Biochemist: The target is a HEPN domain-containing protein from Lachnospiraceae: MQRIDPERKNHIQEGFILVQPTLLAIAKADLITAERLVDSDNKYIKHQAAYMTQQSIEKTLKYLIDLKTGSQPWGHDLEKLIRLAKSSGILIPETIDKHKTLYSSWEAVTRYYPQAIIRRDMIQKAITATKDWHYRLKNEGIK

The starting nanobody, numbered sequentially, is: DVQLQASGGGSVQAGGSLRLSCVASQNLSDSVHVGWYRQVPGSQRERVALIRSRRIDYAGSVEGRFTISRDNAKNSIYLQMNNLKPEDSAVYYCRALDNNNYWGQGTQVTVSS

The predicted pose of the binder on its target:
């Protein structure tokens, strides 16, 4: 769902500028979406839950790297993003680090693997780990 | 719709001091993350100092020499830079983060030997 209320990015003289949300704010919204989809009986909707979970992790990593460096990294490969985050001194939750290859693959599942079966419990495990991560970041003053 | 205006850069001899200022066009609540980043041409930008709620993070290379502060009554963020070294030469950018991401324009700091 798009929250672009005003139509105009170019109306600065009207004091009406579309403010861009942080990646962490979007990552939290992506995770909420994943939570709403993960219990579906429909295989393709569960694929979307996995995708949204991957997106949440990706954006969280990009935000934390950006917070440390002032630059947002590119790409969807969680393994590369996790390596960069670690080299910047960012702690990665054990579950996410352990399953980074699997979670990274969820970015393309709908397009390239429509016949794949992704188990609900694997998606829920990633959702829970990411939700705990967001909670811990909030407690550390990272919003 | 927050605009940040950075100032206070300049040239100084090693061992000297400068104070950078960053004025926001709107009130910055205490919950907003505010900070200074710097970039040398050909290098990636790096965090210098960041205020996160009740915590302050400094880059190791500036700890003990630089002090970040904020004055919410003046919508301002400051970086006091003492005992400056040539390696502190860079363009310094202020930043404000809440649900939204704002950058100031840079201000050049040049420290000569």
């Amino acid at each position: 769902m798009q929250r672009i209320d005003p139509e105009r990015k170019n109306h600065i003289q009207e004091g009406f500028i579309l403010v861009q949300p942080t990646l962490l704010a979007i990552a939290k919204a992506d995770l909420i979406t994943a939570e709403r989809l993960v219990d579906s009986d429909n295989k393709y909707i569960k694929h979307q839950a996995a995708y949204m979970t991957q997106q949440s992790i990706e954006k969280t990593l990009k935000y934390l790297i950006d917070l440390k460096t002032g630059s947002q990294p590119w790409g969807h490969d969680l393994e590369k993003l996790i390596r960069l985050a670690k080299s910047s001194g960012i702690l990665i939750p054990e579950t996410i680090d352990k399953h980074k290859t699997l979670y990274s693959s969820w970015e393309a599942v709908t397009r390239y693997y429509p016949q794949a079966i992704i188990r609900r419990d694997m998606i829920q495990k990633a959702i829970t780990a990411t939700k705990d991560w967001h909670y811990r970041l909030k407690n550390e003053g990272i919003k | 719709d927050v605009q940040l205006q950075a100032s206070g850069g300049g040239s100084v001899q090693a061992g000297g001091s400068l104070r950078l200022s960053c004025v926001a066009s709107q009130n910055l609540s205490d919950s907003v993350h505010v900070g200074w980043y710097r970039q040398v041409p050909g290098s990636q930008r790096e965090r210098v100092a960041l205020i996160r709620s009740r915590r302050i993070d400094y880059a190791g290379s500036v700890e003990g020499r630089f002090t970040i502060s904020r004055d919410n009554a003046k919508n301002s963020i400051y970086l006091q830079m003492n005992n400056l070294k040539p390696e502190d030469s860079a363009v310094y950018y202020c930043r404000a983060l809440d649900n939204n991401n704002y950058w100031g324009q840079g201000t050049q700091v040049t420290v000569s030997s």

Structural biologist: Every structure and binding outcome here is computed, with no experiment behind it.

Biochemist: Take R52Y/N99H/N100Y. Binder Arg52 hydrogen-bonds to target Glu140 and rests against Ile142. In CDR3, Asn99 pairs backbones with target Thr22, and Asn100 grazes that loop. I claim predicted binding stays about equal. True or false?

Structural biologist: True, so the start remains the working design. Tyr52 bonds to target Lys68 and Tyr100 lies against Val19 and Gln20, but the Thr22 pairing disappears. Gains and losses may cancel.

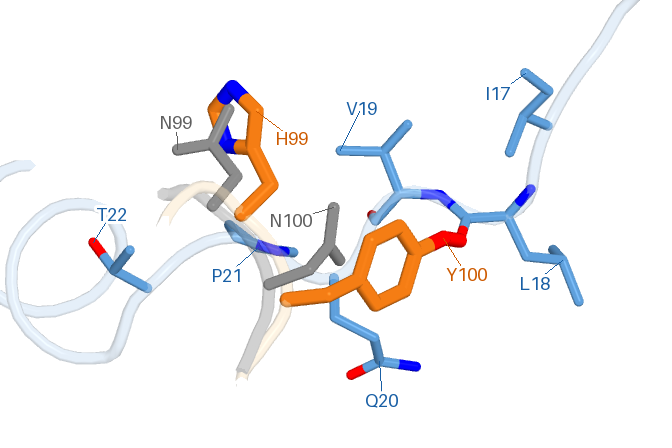
N100Y and N99H near target Val19 to Thr22, with old side chains gray, new ones orange and target residues blue. Only one of the repeated predictions is pictured each time, with dashes for its possible hydrogen bonds; the description keeps to bonds found in a majority of the models.

Biochemist: Binder Leu50 contacts target Leu67, Arg95 forms a salt bridge with target Asp66, and Tyr102 has no steady partner. Does L50Y/R95K/Y102R weaken the predicted interaction?

Structural biologist: Yes, it does, and no reliable pose emerges. Lysine keeps the charge but may not reproduce arginine's bonding geometry, though any of the replacements could be responsible.

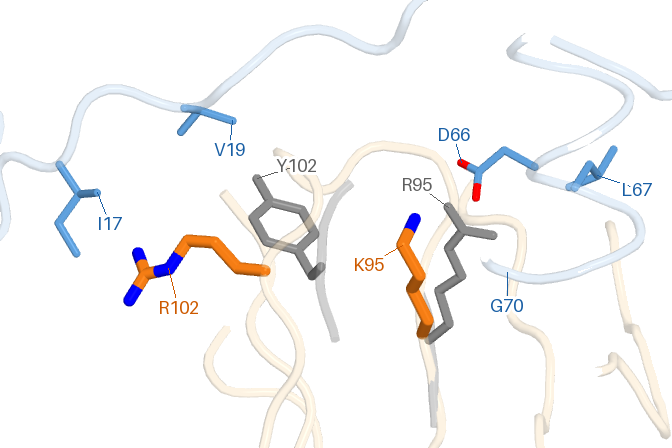
R95K and Y102R overlaid on the earlier pose, near target Val19, Asp66 and Leu67.

Biochemist: What verdict for V32T/H33I/N99G? In CDR1, Val32 has no steady contact, while His33 bonds to the backbone of target Gly141 and Lys143. Asn99 pairs with target Thr22.

Structural biologist: Very favourable: predicted binding rises greatly, and this becomes the working design. The pose shifts and Arg52 gains a bond to target Gly141, yet Ile33 and Gly99 only brush the target and Thr32 stays clear. Those contacts hardly explain so large a gain.

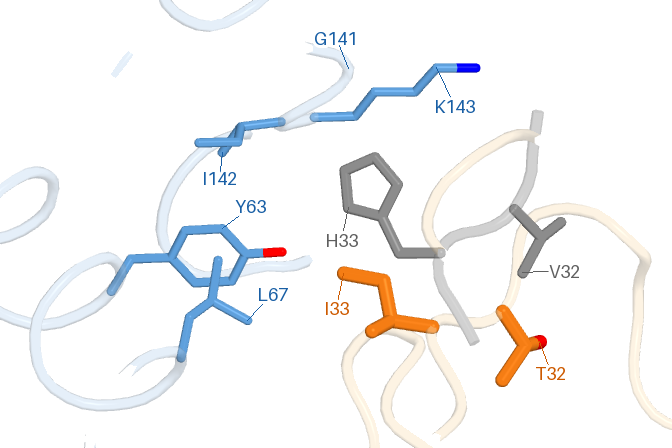
H33I and V32T with target Tyr63, Leu67 and Gly141 to Lys143.

Biochemist: In D57E/N101D, neither original residue steadily touches the target. I claim predicted binding is unchanged.

Structural biologist: False; it improves, and both replacements are kept. The pose shifts, Asp101 pairs backbones with target Gln20 and rests on Thr22, and binder Ser31 bonds to target Lys143. Glu57 has no steady partner. The new seating may outweigh having Asp101 near the like-charged target Asp66.

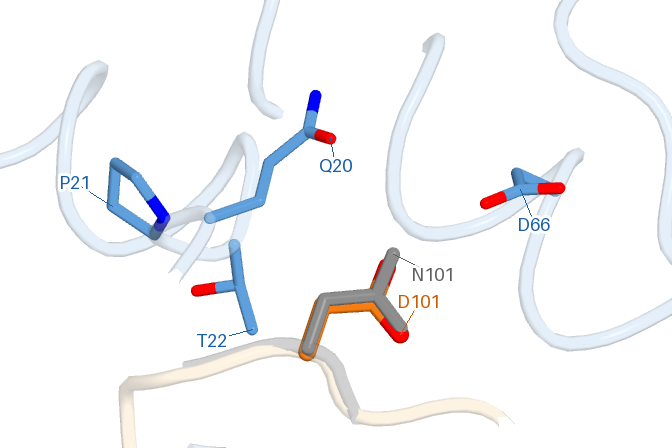
N101D with target Gln20, Thr22 and Asp66.

Biochemist: Does I33N/R52D/D98V weaken the modelled interaction? Ile33 grazes target Leu67 and its surroundings, Arg52 holds target Glu140 and Ile142, and Asp98 skims target Lys143.

Structural biologist: Yes, severely, leaving no dependable pose. Asp52 would put a short, negative side chain near target Glu140, a plausible but unisolated cause.

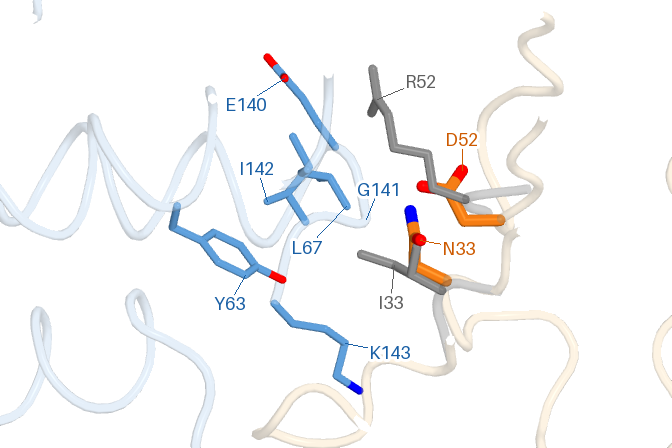
I33N and R52D overlaid on the earlier pose, near target Leu67, Glu140 and Ile142.

Biochemist: Your verdict on S31I/N100S? Ser31 hydrogen-bonds to target Lys143, and Asn100 leans on target Val19.

Structural biologist: Very unfavourable; predicted binding falls steeply. The pose shifts, Ile31 meets Lys143 without the bond, and Ser100 hardly reaches Val19. Binder Leu97 also leaves target Thr22. Both ends of the interface probably loosen.

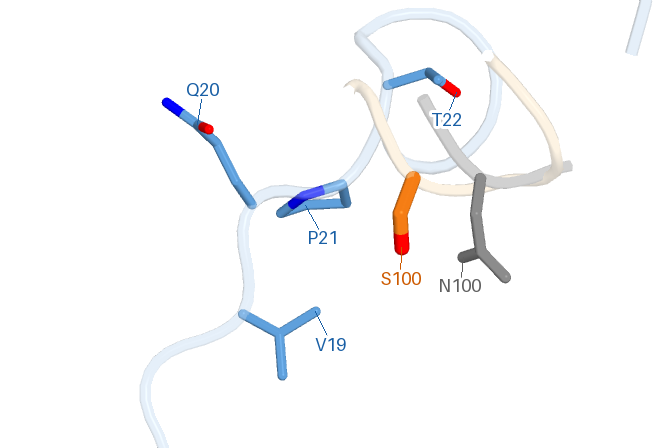
N100S beside target Val19 to Thr22.

Biochemist: R95E/N100S alters the residues contacting target Asp66 and Val19. I claim predicted binding holds level.

Structural biologist: False; it is far worse, with no trustworthy pose. Glu95 would turn attraction to Asp66 into repulsion, but Ser100, shared with the previous variant, may contribute.

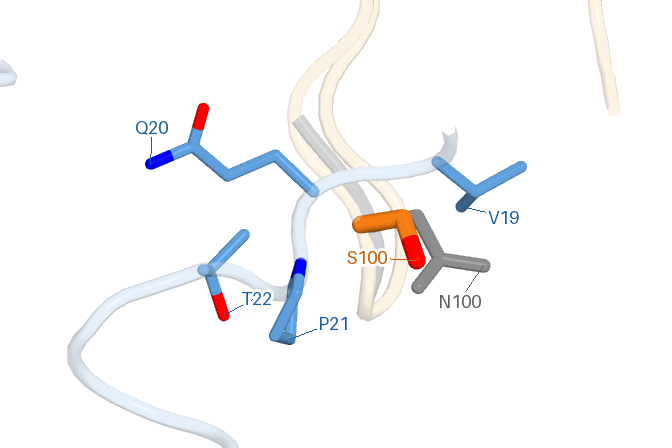
N100S overlaid on the earlier pose, beside target Val19 to Thr22.

Biochemist: Ile33 only lightly touches target Tyr63, Leu67 and Gly141 to Lys143. Does I33M weaken the predicted interaction?

Structural biologist: Yes, sharply. The binder adopts a different pose, with Met33 skimming target Asp66, Leu67 and Gly70. Perhaps a compact, branched side chain seats the binder better than a long, flexible one.

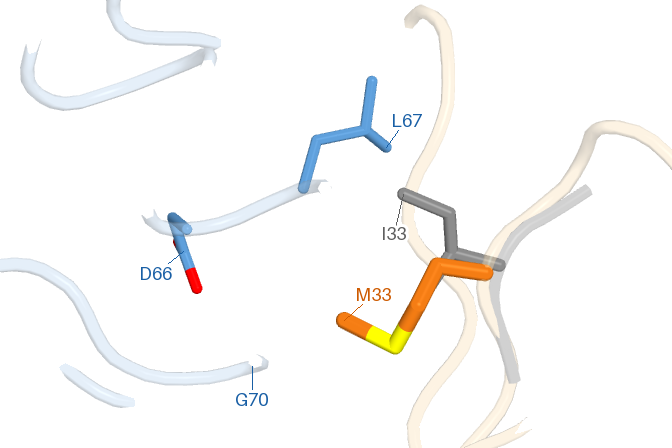
I33M near target Asp66, Leu67 and Gly70.

Biochemist: What about R95D/L97I? Arg95 bridges to target Asp66, and Leu97 sits against target Thr22 and Tyr63.

Structural biologist: Unfavourable; predicted binding goes down. In a different pose, Asp95 has no steady contact and Ile97 lands on target Thr101 and Leu102. Every variant replacing Arg95 fares worse, suggesting an anchor, though none changes it alone.

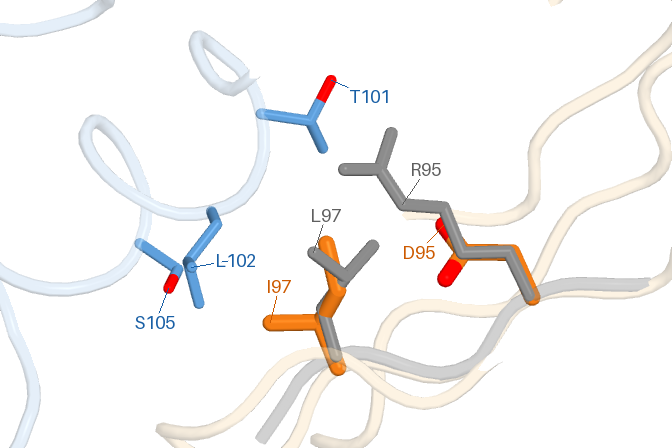
L97I and R95D with target Thr101, Leu102 and Ser105.

Biochemist: S31K replaces the serine bonded to target Lys143. I claim it ties with the working design in the prediction.

Structural biologist: False; it binds worse in the model. Lys31 bonds to Lys143 through its backbone instead. Losing the hydroxyl probably matters, and neighbouring lysines may repel.

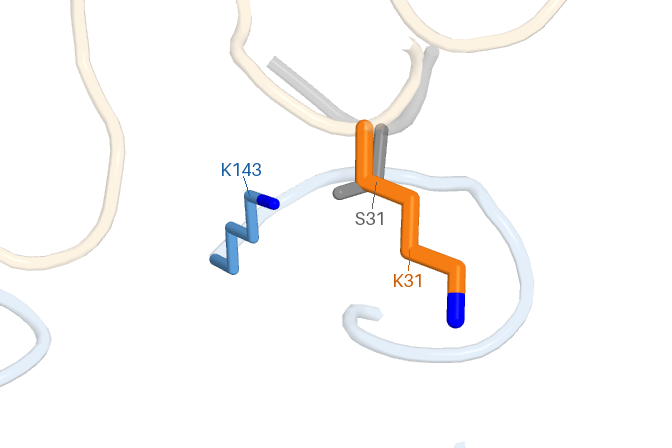
S31K beside target Lys143.

Biochemist: Does S53Y/G99K/N100M weaken the computed interaction? Ser53 brushes target Glu140 and Gly141, Gly99 now bonds through its backbone to target Thr22, and Asn100 touches target Val19.

Structural biologist: Yes. Tyr53 merely grazes Gly141, while Met100 spreads over target Val19 to Pro21. Lys99 keeps the backbone pairing but loses a further bond to Thr22, and binder Leu97 and Asp101 stop resting there. That looser fit may outweigh Arg52's new salt bridge to target Glu140.

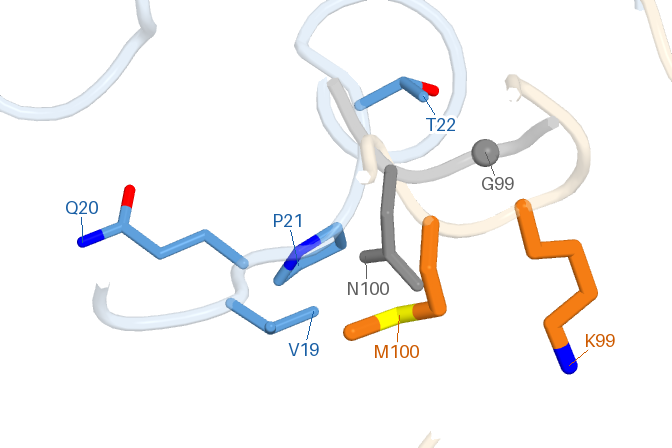
N100M and G99K beside target Val19 to Thr22.

Biochemist: And your verdict on I33V/S53R? Both original residues lightly touch the target's C-terminal tail.

Structural biologist: Neutral; predicted binding is flat, so neither is kept. Val33 still grazes the tail, and Arg53 bonds to target Asn139 and lies along Glu140 and Gly141. Losing the Ser31 bond and Leu97's contact with target Thr22 may offset that.

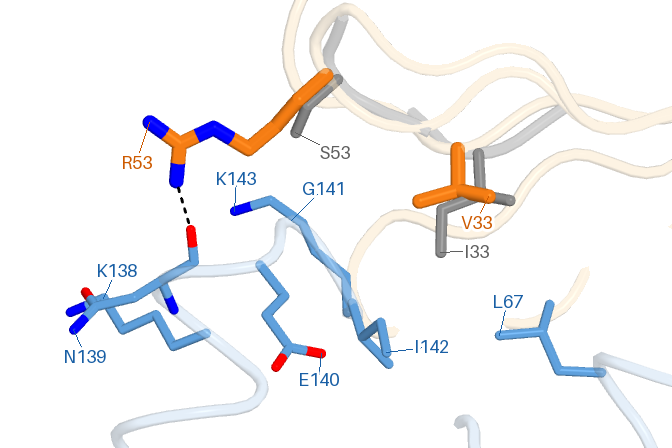
S53R and I33V with target Asn139 to Lys143.

Biochemist: Asp101 pairs with target Gln20, rests on Thr22 and sits near Asp66. I claim D101H leaves predicted binding about equal.

Structural biologist: False; it drops heavily, and no convincing pose remains. Removing a like charge might seem helpful, but the ring may fit poorly where smaller asparagine and aspartate are accommodated.

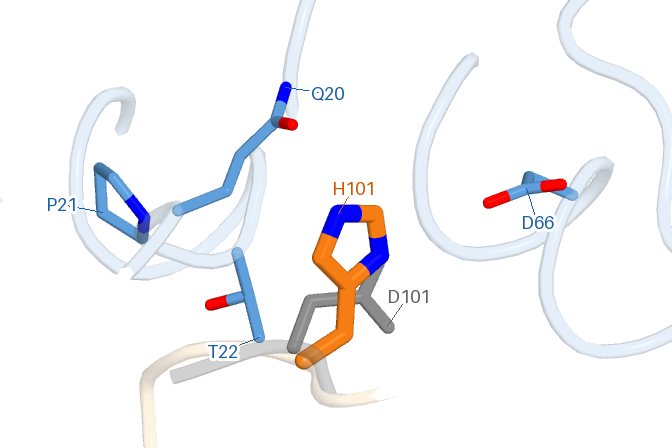
D101H overlaid on the earlier pose, near target Gln20, Thr22 and Asp66.

Biochemist: Does R52Y alone weaken the predicted interaction? Arg52 still bonds to target Glu140's backbone and contacts Ile142.

Structural biologist: No, it tightens, and this becomes the working design. Tyr52 keeps Ile142 and hydrogen-bonds to target Lys68, which binder Arg47 and Glu57 also engage. Tyrosine probably suits a site offering both a hydrophobic surface and a lysine. Its companions or the earlier background may have masked this in the first variant.

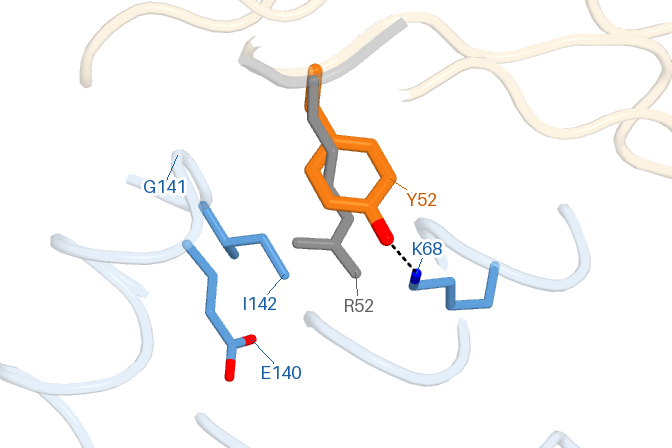
R52Y with target Lys68, Glu140 and Ile142.

Biochemist: What verdict for R54S/R55K/N100L? Neither CDR2 arginine has a steady contact, and Asn100 touches target Val19.

Structural biologist: Neutral; predicted binding barely moves, and the working design stays. Ser54 and Lys55 remain unengaged, Leu100 moves onto target Pro21, and Gly99 loses a bond to target Thr22. It looks like an even trade.

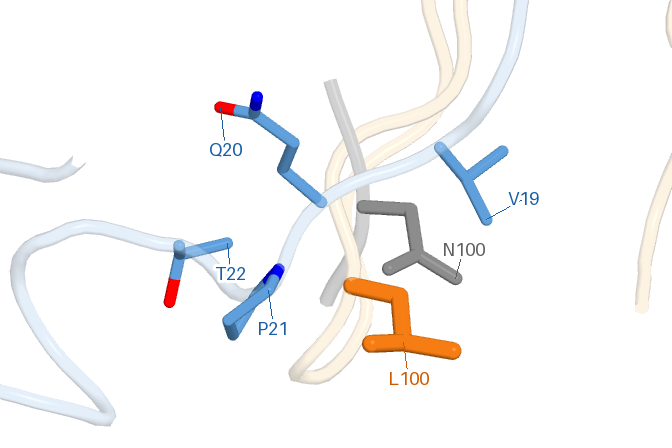
N100L beside target Val19 to Thr22.

Biochemist: Which design is best overall?

Structural biologist: The one carrying V32T/H33I/R52Y/D57E/N99G/N101D, predicted to bind far better than the start: DVQLQASGGGSVQAGGSLRLSCVASQNLSDSTIVGWYRQVPGSQRERVALIYSRRIEYAGSVEGRFTISRDNAKNSIYLQMNNLKPEDSAVYYCRALDGNDYWGQGTQVTVSS

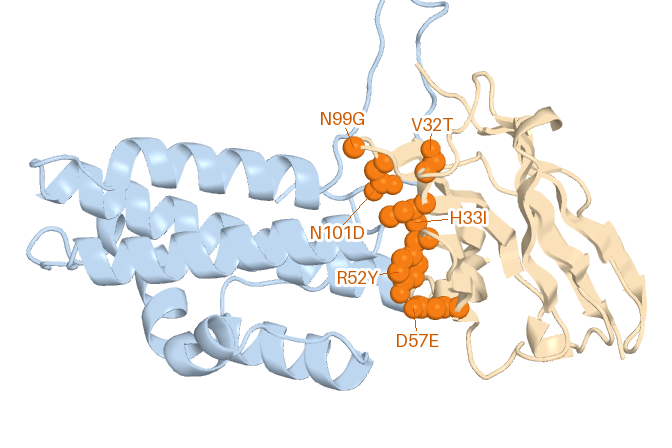
The final complex, target pale blue and binder pale orange, with changed side chains as orange spheres.

Biochemist: So what does this target want?

Structural biologist: The predictions favor three connected grips. On the target's helix, Asp66 takes a salt bridge from binder Arg95, Leu67 meets hydrophobic Leu50, and Lys68 engages Tyr52, Glu57 and framework Arg47. Along the target's Val19 to Thr22 loop, they favor backbone pairing by Gly99 and a compact Asp101, with Leu97 against Thr22 and Tyr63. At the target's tail, they favor a small hydroxyl at binder position 31 for Lys143, and a branched residue at 33 alongside Tyr52 for Ile142.

They argue against Lys31, Met33 and His101 individually and, less certainly, against acids at binder positions 52 or 95 and serine at 100. Extra contacts seem to bring little when the fit around target Thr22 loosens.